Target, a bacterial ASCH domain-containing protein: MLIRNKILDEIKAGNISIIFRRWKKPGVKAGGTQMTQRGVLGIDSVKIVTEKQITESDAKAAGFKSKKDLIADLYDRDEDIYRIEVHWVGEDPRKALRADDKLSKTELDEVIAKLRKLDAGSQRGNWTQLYLQMIHDQPNTHAQILAESIGLSIPTFKPWVRKLKALGLTESLRPGYRLSPRGEKVLEALRQKHER

Starting binder, an antibody Fv: VH: EVQLVESGGGLVQPGGSLKLSCAASGFDFDYYWMHWVRQASGKGLEWVGRIKTKDNNYATAYAASMRGRLTISRDDSKNTAFLQMNSLKSDDTAMYYCVIQSNLRLEQWGQGTLVTVSS VL: DIVMTQSPLSLSVTPGEPASISCRSSQSLLQKDEPILLEWYLQKPGQSPQPLIYLVSRRASGVPDRFSGSGSGTDFTLKIIRVEAEDAGTYYCMQSAKDPPTFGQGTRLEIK

Folding the sequences together gives this model.
């Protein structure tokens, strides 16, 4: 479900609590969550409604001046109208993880153990430090250039970087990647173990 | 500083046995695959075998010419790898290097230990 | 076993001039969903081999940017833009794409 940043800010502020969408089938579930570019939304209710069932109060809760303006924004009449109640849950937990550069000794060892596990699964040997170092050395470099430098296609290369991103160690850019602050700390710890 | 020091080379008769050691220091030895590579005098490099890590169940592989005559082992508590060679032949005469694989390459090489197989 | 064939086996280069060393594999080193495991090592006189290039084109730590690697499939090249006296030694390509890892015969580089 795509939501404009301005609307997300209003949901976070508590000024918007309802979203209307035309769908053939629902894109969210009541009781679930929705990740967005601003953070996590909680989904409280998903109901099919008719135009007649939409109130002026609903329109205001959705960030419109009137029901007329809301209906004008709903452009496709051959799909059901979904009324979605939402609330702000919090920031993207992976964003907080990526920003965390004050790792305890124990936390650092746990991340390194996860990297060792990824390395052990490789048929070619340890790769995680290599990829972290490559991204460190070549930030903002198109993924195609990075992949070609090691003889990989983009569809093969990107999943390997996503494994590092899942640990909060890399950030995607336009173009390419960089290490997160957490990733920089982890790479430095790996380099000290190598004494290189 | 990172160091690999081979030992246990020397003169041995054909059909004899020899055990080489590779002592590692200055890094987390137990994280890395270890290889043995040899070089006969005036010749090129020849891969002999390798041993993986505990996470890989210490899996080994050997060159076909050496299969059945070698055992590679490691003792991670002592940061030491070993190459047991049996049924030695004169064409096994070479400098033997231990090598640590890091970042998908043979990153760190020892100084080598000379094995001479002669009657 | 994959045979790695280097050319030339020996070359003599004036300082400041370029040098180029070819390495050809008997089989393609391309593997589905894997990087190309082709490496170059330099053995200086009286020393152990040292890493120079790995993954076809990536320089090892501390290797000057006058060294470059290229290639794919079965054909690979090491280039030195401007040879210096310290570059003297024997250069080996190696594949580790398929067991057993195998080296080329070596190329001896002499400085005039």
């Amino acid at each position: 479900m795509l939501i404009r940043n301005k609307i997300l800010d209003e949901i976070k502020a508590g000024n918007i609590s309802i979203i209307f969408r035309r769908w053939k089938k629902p894109g969210v579930k009541a009781g679930g969550t929705q990740m967005t570019q601003r953070g996590v939304l909680g989904i409280d209710s998903v109901k099919i409604v008719t135009e007649k069932q939409i109130t002026e109060s609903d329109a205001k809760a959705a960030g419109f001046k009137s029901k007329k303006d809301l209906i004008a924004d709903l452009y496709d009449r051959d799909e059901d109208i979904y009324r979605i109640e939402v609330h702000w849950v919090g920031e993207d937990p992976r964003k907080a993880l990526r920003a965390d550069d004050k790792l305890s000794k124990t936390e650092l060892d746990e991340v390194i153990a996860k990297l060792r596990k990824l390395d052990a699964g490789s048929q070619r040997g340890n790769w995680t430090q290599l990829y972290l170092q490559m991204i460190h050395d070549q930030p903002n470099t198109h993924a195609q250039i990075l992949a070609e430098s090691i003889g990989l296609s983009i569809p093969t290369f990107k999943p390997w970087v996503r494994k590092l991103k899942a640990l909060g160690l890399t950030e995607s850019l336009r173009p390419g990647y960089r290490l997160s602050p957490r990733g920089e700390k982890v790479l430095e710890a790996l380099r000290q173990k190598h004494e290189r | 500083e990172v160091q690999l020091v081979e030992s246990g080379g020397g003169l041995v008769q054909p059909g004899g046995s020899l055990k080489l050691s590779c002592a590692a220091s200055g890094f987390d030895f137990d994280y890395y695959w270890m290889h043995w590579v040899r070089q006969a005098s005036g010749k090129g490099l020849e891969w002999v075998g390798r041993i993986k890590t505990k996470d890989n169940n210490y899996a080994t592989a050997y060159a076909a010419s050496m299969r059945g005559r070698l055992t590679i082992s490691r003792d991670d508590s002592k940061n030491t790898a070993f190459l047991q060679m049996n049924s030695l032949k004169s064409d096994d005469t070479a400098m033997y290097y231990c090598v640590i694989q890091s970042n998908l390459r043979l990153e760190q090489w020892g100084q080598g230990t000379l094995v001479t197989v002669s009657s | 076993d994959i045979v790695m064939t280097q050319s030339p086996l020996s070359l003599s280069v004036t300082p400041g001039e370029p040098a180029s060393i070819s390495c050809r594999s008997s089989q393609s080193l391309l593997q589905k969903d894997e990087p190309i495991l082709l490496e170059w090592y330099l053995q200086k006189p009286g020393q152990s081999p040292q890493p120079l290039i790995y993954l076809v084109s990536r320089r090892a730590s501390g290797v000057p940017d006058r060294f470059s690697g290229s290639g794919s499939g079965t054909d690979f090249t090491l280039k030195i833009i401007r040879v210096e006296a310290e570059d003297a030694g024997t250069y080996y390509c190696m594949q580790s794409a398929k067991d057993p890892p195998t080296f080329g015969q070596g190329t001896r580089l002499e400085i005039k």

The site centers on a target loop running from Ser122 to Asn126, with the helical residues Arg116, Asp119 and Leu130 nearby and a second patch around Ile150 and Thr156. Binder residues carry H: for the heavy chain or L: for the light, numbered sequentially along each chain, while target residues have no prefix. All structures and outcomes here are computed, not measured. Each variant is built on the best design so far, called the reference.

Does H:D28E+H:E107D bind the target more tightly or more loosely than the reference, which is still the starting design?

Prediction: Neither; it binds about as well. H:Asp28, in CDR-H1, forms salt bridges with Arg116 and Lys193. The longer glutamate keeps only the Lys193 bridge, but preserving the charge seems to be enough. H:107, in CDR-H3, makes no lasting contact in either form. The reference stays.

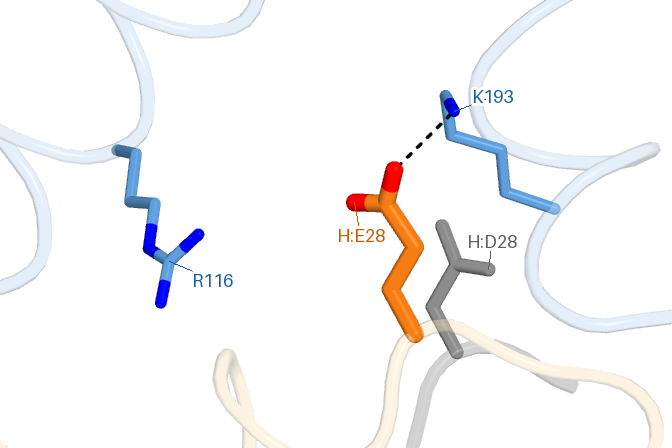
H:D28E near Arg116 and Lys193, with the old side chain in gray, the new one in orange and target residues in blue. Only one of the repeated predictions is pictured each time, with dashes for its possible hydrogen bonds; some don't hold up in repeat predictions, and the text doesn't count them.

Is H:N103D likely to hurt the interaction?

Prediction: Yes, badly, and the variant cannot be placed reliably on the target. H:Asn103, in CDR-H3, rests against Leu130 and hydrogen-bonds to its backbone. Aspartate has nearly the same shape, but lacks the amide donor and puts a charge beside a hydrophobic residue. Either could explain the loss.

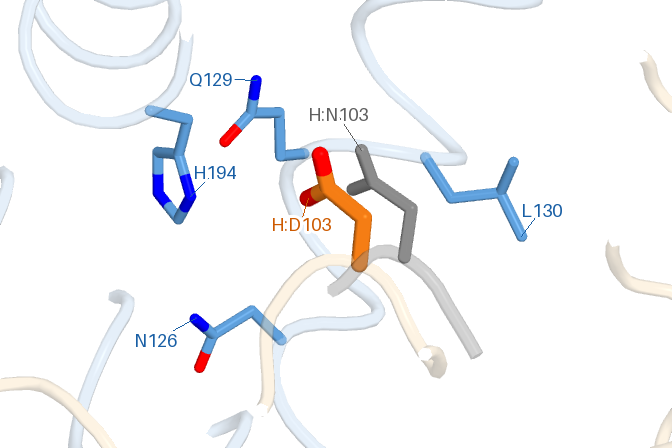
H:N103D with Asn126, Gln129, Leu130 and His194.

Does L:D33L leave the target bound more firmly?

Prediction: No, far less firmly, with no dependable binding mode. L:Asp33, in CDR-L1, touches Thr156 and hydrogen-bonds to it. A leucine side chain cannot make that bond, which suggests that this spot needs a polar partner.

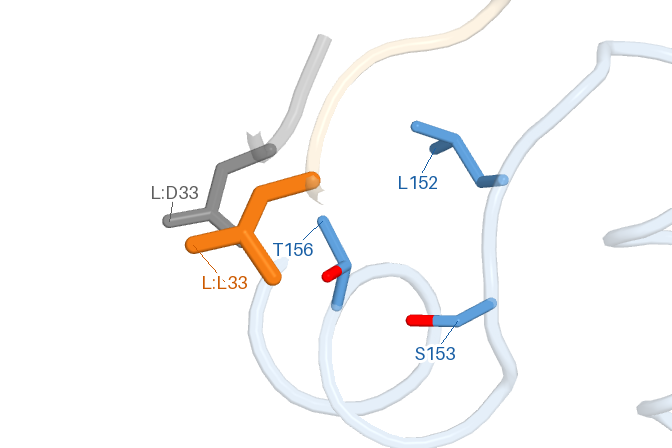
L:D33L laid onto the earlier design's pose, near Leu152, Ser153 and Thr156.

Does L:S61A gain or lose affinity?

Prediction: Neither; affinity is roughly conserved. This CDR-L2 position has no stable contact with the target as serine or alanine, so the hydroxyl appears dispensable. The starting design remains the reference.

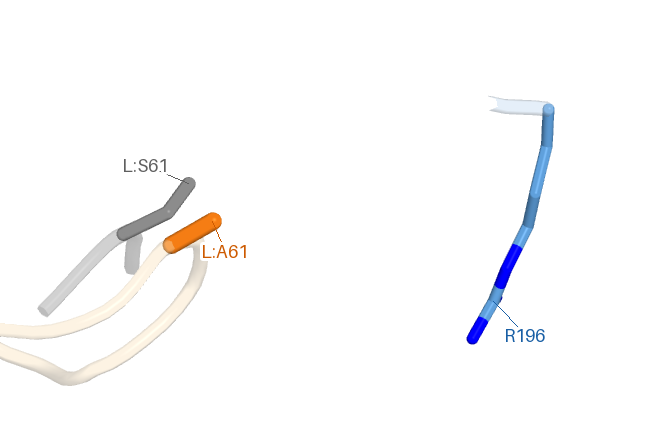
L:S61A with Arg196.

Does L:Q31I tighten or loosen binding?

Prediction: It binds more tightly and becomes the reference. L:Gln31, in CDR-L1, hydrogen-bonds to Arg124, whereas isoleucine only grazes that residue. The contacts do not explain the gain. Arg124 has other partners, including a salt bridge with L:Glu34, which may make this particular bond expendable.

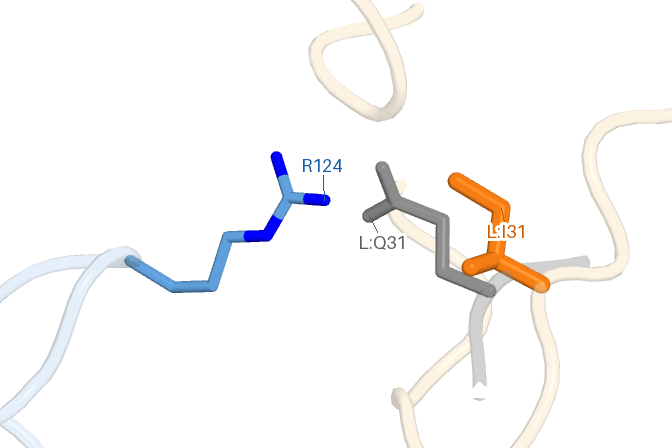
L:Q31I beside Arg124.

Would L:P35L+L:L55W harm the interaction?

Prediction: Yes, severely, leaving the binder's placement uncertain. L:Pro35 in CDR-L1 lies against Ile150 and Leu152, and L:Leu55 in CDR-L2 also meets Ile150. Both replacements are hydrophobic but larger, so they may crowd this patch, and losing proline may also relax the loop. The pair does not reveal which substitution is responsible.

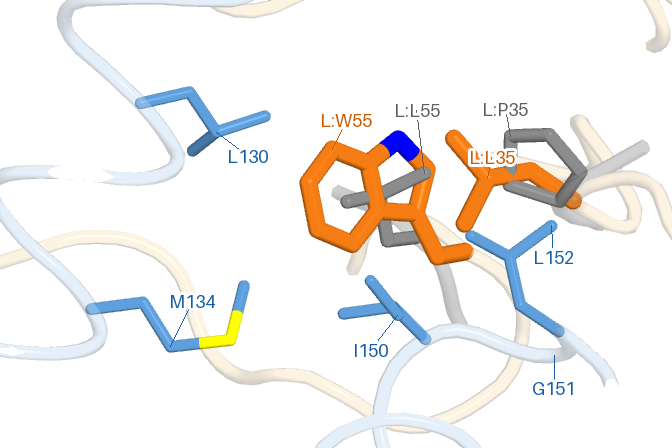
L:P35L+L:L55W with Leu130, Met134, Ile150, Gly151 and Leu152.

Is the target held more firmly by H:L104D+L:S96T?

Prediction: No, much less firmly, and no convincing complex emerges. H:Leu104, in CDR-H3, nestles against Arg124, Gly125 and Leu130, while the backbone of L:Ser96, in CDR-L3, hydrogen-bonds to Arg124. Aspartate might seem a good match for arginine, but here it probably replaces useful nonpolar packing with a partly buried charge. The branched threonine could also contribute.

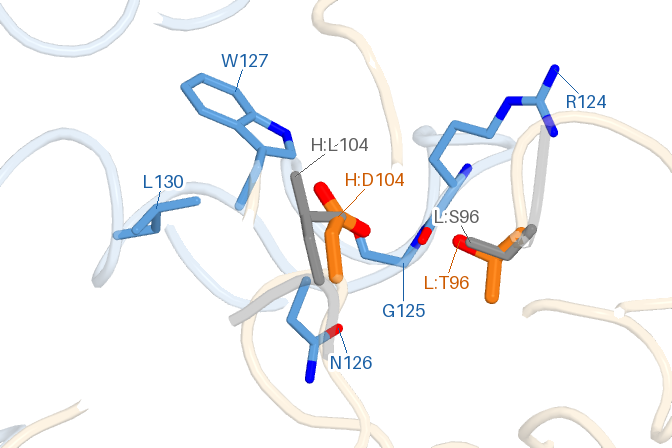
H:L104D+L:S96T laid onto the earlier design's pose, with Arg124, Gly125, Asn126, Trp127 and Leu130.

Does affinity rise or fall with H:W33F+L:P101Y?

Prediction: It rises, and both substitutions enter the reference. H:Trp33, in CDR-H1, lies on Arg124 and Gly125, and the smaller phenylalanine adds Gln123 to these contacts. L:101, in CDR-L3, has no persistent target contact before or after.

The surroundings shift too. H:Lys52 gains a hydrogen bond to the Gln123 backbone, and H:Asn103 bonds to Asn126 through both backbone and side chain. Meanwhile H:Tyr31 loses its backbone bond to Asn126, H:Asn56 loses its bond to the Ala120 backbone, and H:Leu104 leaves Gly125. The smaller ring may let the target loop settle differently, though an indirect effect of L:Tyr101 is also possible.

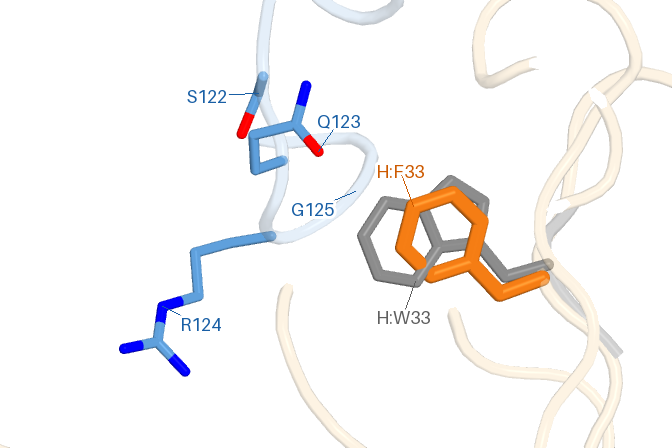
H:W33F with Ser122, Gln123, Arg124 and Gly125.

Does H:S102A bind more tightly or more loosely?

Prediction: Far more loosely, without a trustworthy pose. In the reference, H:Ser102 of CDR-H3 hydrogen-bonds to Asn126. Alanine removes only the hydroxyl, so that small group probably anchors the target loop or helps shape CDR-H3. Compare L:S61A, where the same chemical change at a position without stable contacts makes little difference.

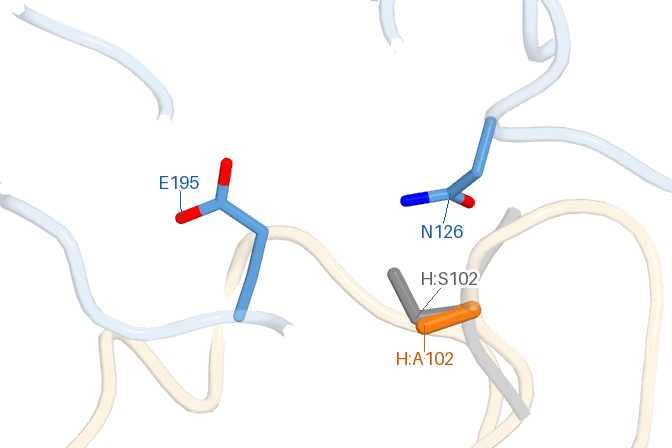
H:S102A near Asn126 and Glu195.

Is L:D33P likely to weaken the interaction?

Prediction: Yes, greatly, and the docking becomes unreliable. Proline cannot reproduce the hydrogen bond from L:Asp33 to Thr156, and it also constrains the CDR-L1 backbone. Since leucine fares similarly, the simplest shared explanation is the missing carboxylate.

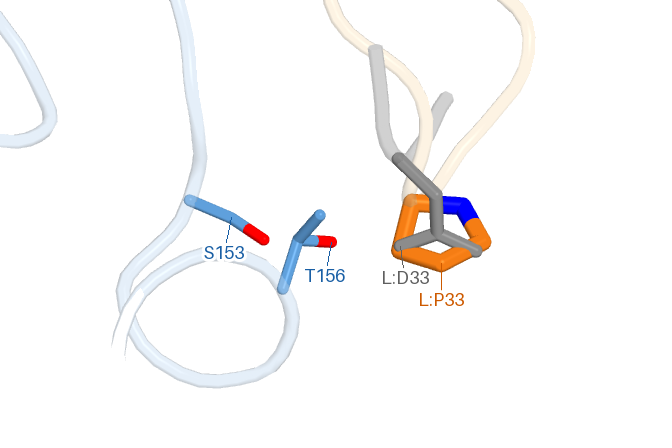
L:D33P near Ser153 and Thr156.

Does H:K52M+H:S102A give a firmer hold on the target?

Prediction: No, a much weaker one, with no well-defined complex. H:Lys52, in CDR-H2, hydrogen-bonds to both the backbone and side chain of Gln123, and methionine lacks its amino group. However, H:S102A removes the bond to Asn126 and is already very damaging alone. Methionine does not rescue it, but its own cost remains unknown.

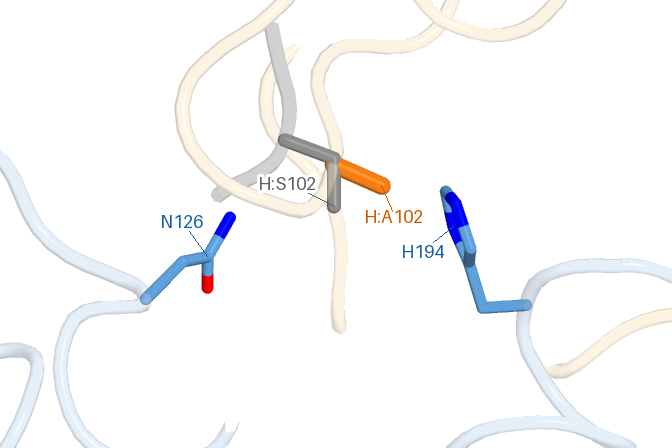
H:S102A with Asn126 and His194.

Does H:G26A+H:N56L gain or lose affinity?

Prediction: It gains affinity and takes over as the reference. H:Asn56, in CDR-H2, by now only brushes Ala120, Ser122 and Gln123, whereas leucine packs against Gln123. In CDR-H1, H:Gly26 skims Lys193 and Arg196, and alanine makes no lasting contact. Trading a loosely engaged amide for nonpolar packing is a plausible source of the gain, but alanine may also help by stiffening its loop.

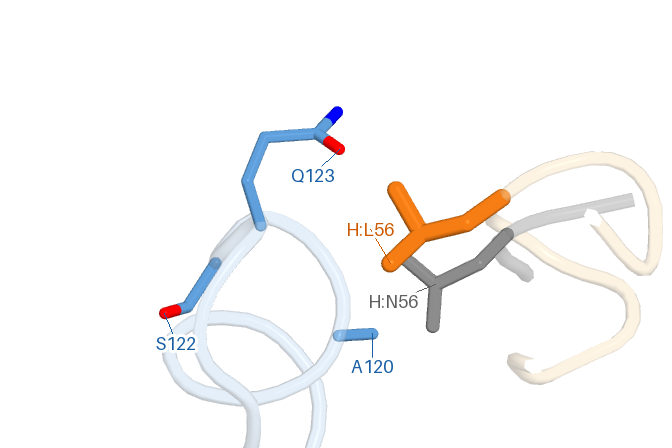
H:N56L with Ala120, Ser122 and Gln123.

Is binding tighter or looser with H:Y31H+L:I36V?

Prediction: Much looser, and the binder finds no reliable position. H:Tyr31, in CDR-H1, lies against Arg116, Asp119 and Asn126 and hydrogen-bonds to Asp119. The shorter histidine may be unable to span them. L:Ile36, in CDR-L1, touches Gly151 and forms a backbone-to-backbone bond with Ile150. Valine could in principle keep that bond, making histidine the likelier cause, though neither is tested alone.

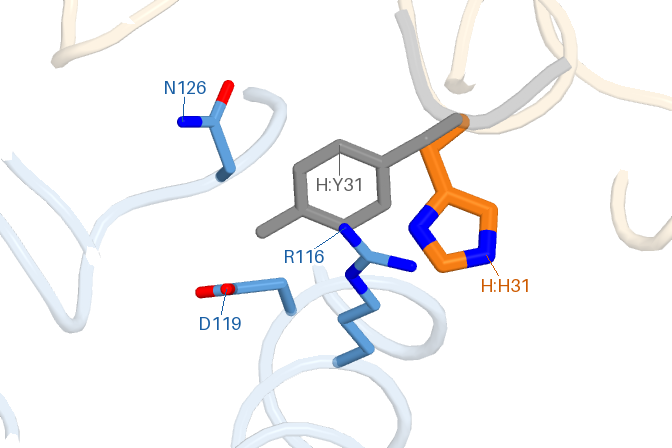
H:Y31H laid onto the earlier design's pose, with Arg116, Asp119 and Asn126.

Would H:F33Y hurt the interaction?

Prediction: Yes, by a large margin. Tyrosine keeps the ring contacts with Gln123, Arg124 and Gly125 and adds a hydrogen bond to the Ser122 backbone. Elsewhere, H:Phe27 gains contact with Arg196, while H:Lys52 loses its bond to the Gln123 side chain. The hydroxyl may disturb the neighboring polar network, although these modest changes do not fully explain so large a drop. An extra hydrogen bond is no guarantee of improvement.

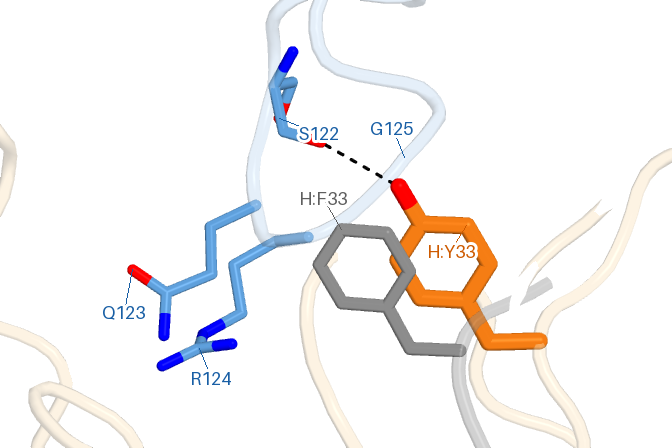
H:F33Y with Ser122, Gln123, Arg124 and Gly125.

Does H:L56S+L:E34K leave the target bound more firmly?

Prediction: No, far less firmly, and the arrangement of the complex is uncertain. Serine offers little to replace the packing of H:Leu56 on Gln123. In CDR-L1, lysine puts a positive charge where L:Glu34 forms a salt bridge with Arg124. Repulsion is the more obvious explanation, but the two effects are not separated.

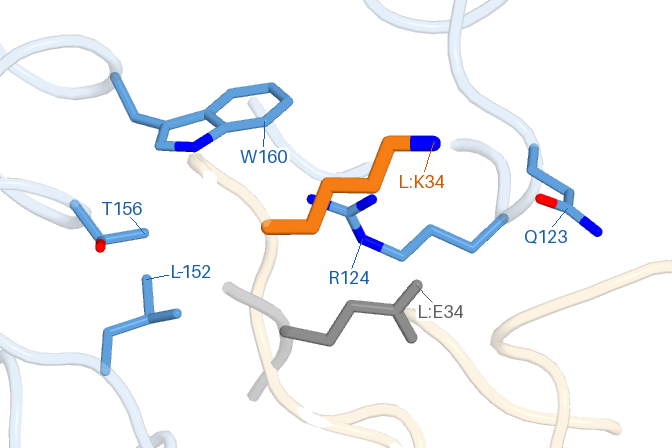
L:E34K with Gln123, Arg124, Leu152, Thr156 and Trp160.

The best design overall carries H:G26A+H:W33F+H:N56L+L:Q31I+L:P101Y. It is predicted to bind far better than the starting antibody, through a confidently modelled interface.

Final binder: VH: EVQLVESGGGLVQPGGSLKLSCAASAFDFDYYFMHWVRQASGKGLEWVGRIKTKDLNYATAYAASMRGRLTISRDDSKNTAFLQMNSLKSDDTAMYYCVIQSNLRLEQWGQGTLVTVSS VL: DIVMTQSPLSLSVTPGEPASISCRSSQSLLIKDEPILLEWYLQKPGQSPQPLIYLVSRRASGVPDRFSGSGSGTDFTLKIIRVEAEDAGTYYCMQSAKDPYTFGQGTRLEIK

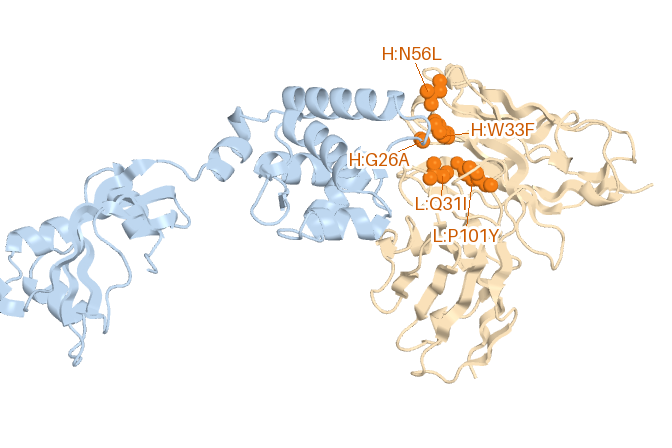
The whole final complex, with the target in pale blue, the binder in pale orange and side chains that differ from the start as orange spheres.

The predictions favor a binder that surrounds the target loop from Gln123 to Asn126 with both packing and well-placed polar groups. The preferred design has a plain aromatic ring at H:33, leucine at H:56 against Gln123, and leucine at H:104 against Arg124 and Leu130. H:Lys52 bonds to Gln123, L:Glu34 supplies a negative charge for Arg124, and the hydroxyl of H:Ser102 and neutral amide of H:Asn103 meet Asn126. At L:31, isoleucine is favored over glutamine despite making little contact.

On the flanks, the models retain H:Tyr31 against Asp119, an acid at H:28, L:Asp33 bonded to Thr156, and the modestly sized L:Pro35 and L:Leu55 on Ile150. Single substitutions give the clearest warnings: avoid tyrosine at H:33, alanine at H:102, aspartate at H:103, and leucine or proline at L:33. Paired substitutions argue more tentatively against a positive charge at L:34, an acid at H:104, a shorter ring at H:31 and extra bulk over Ile150.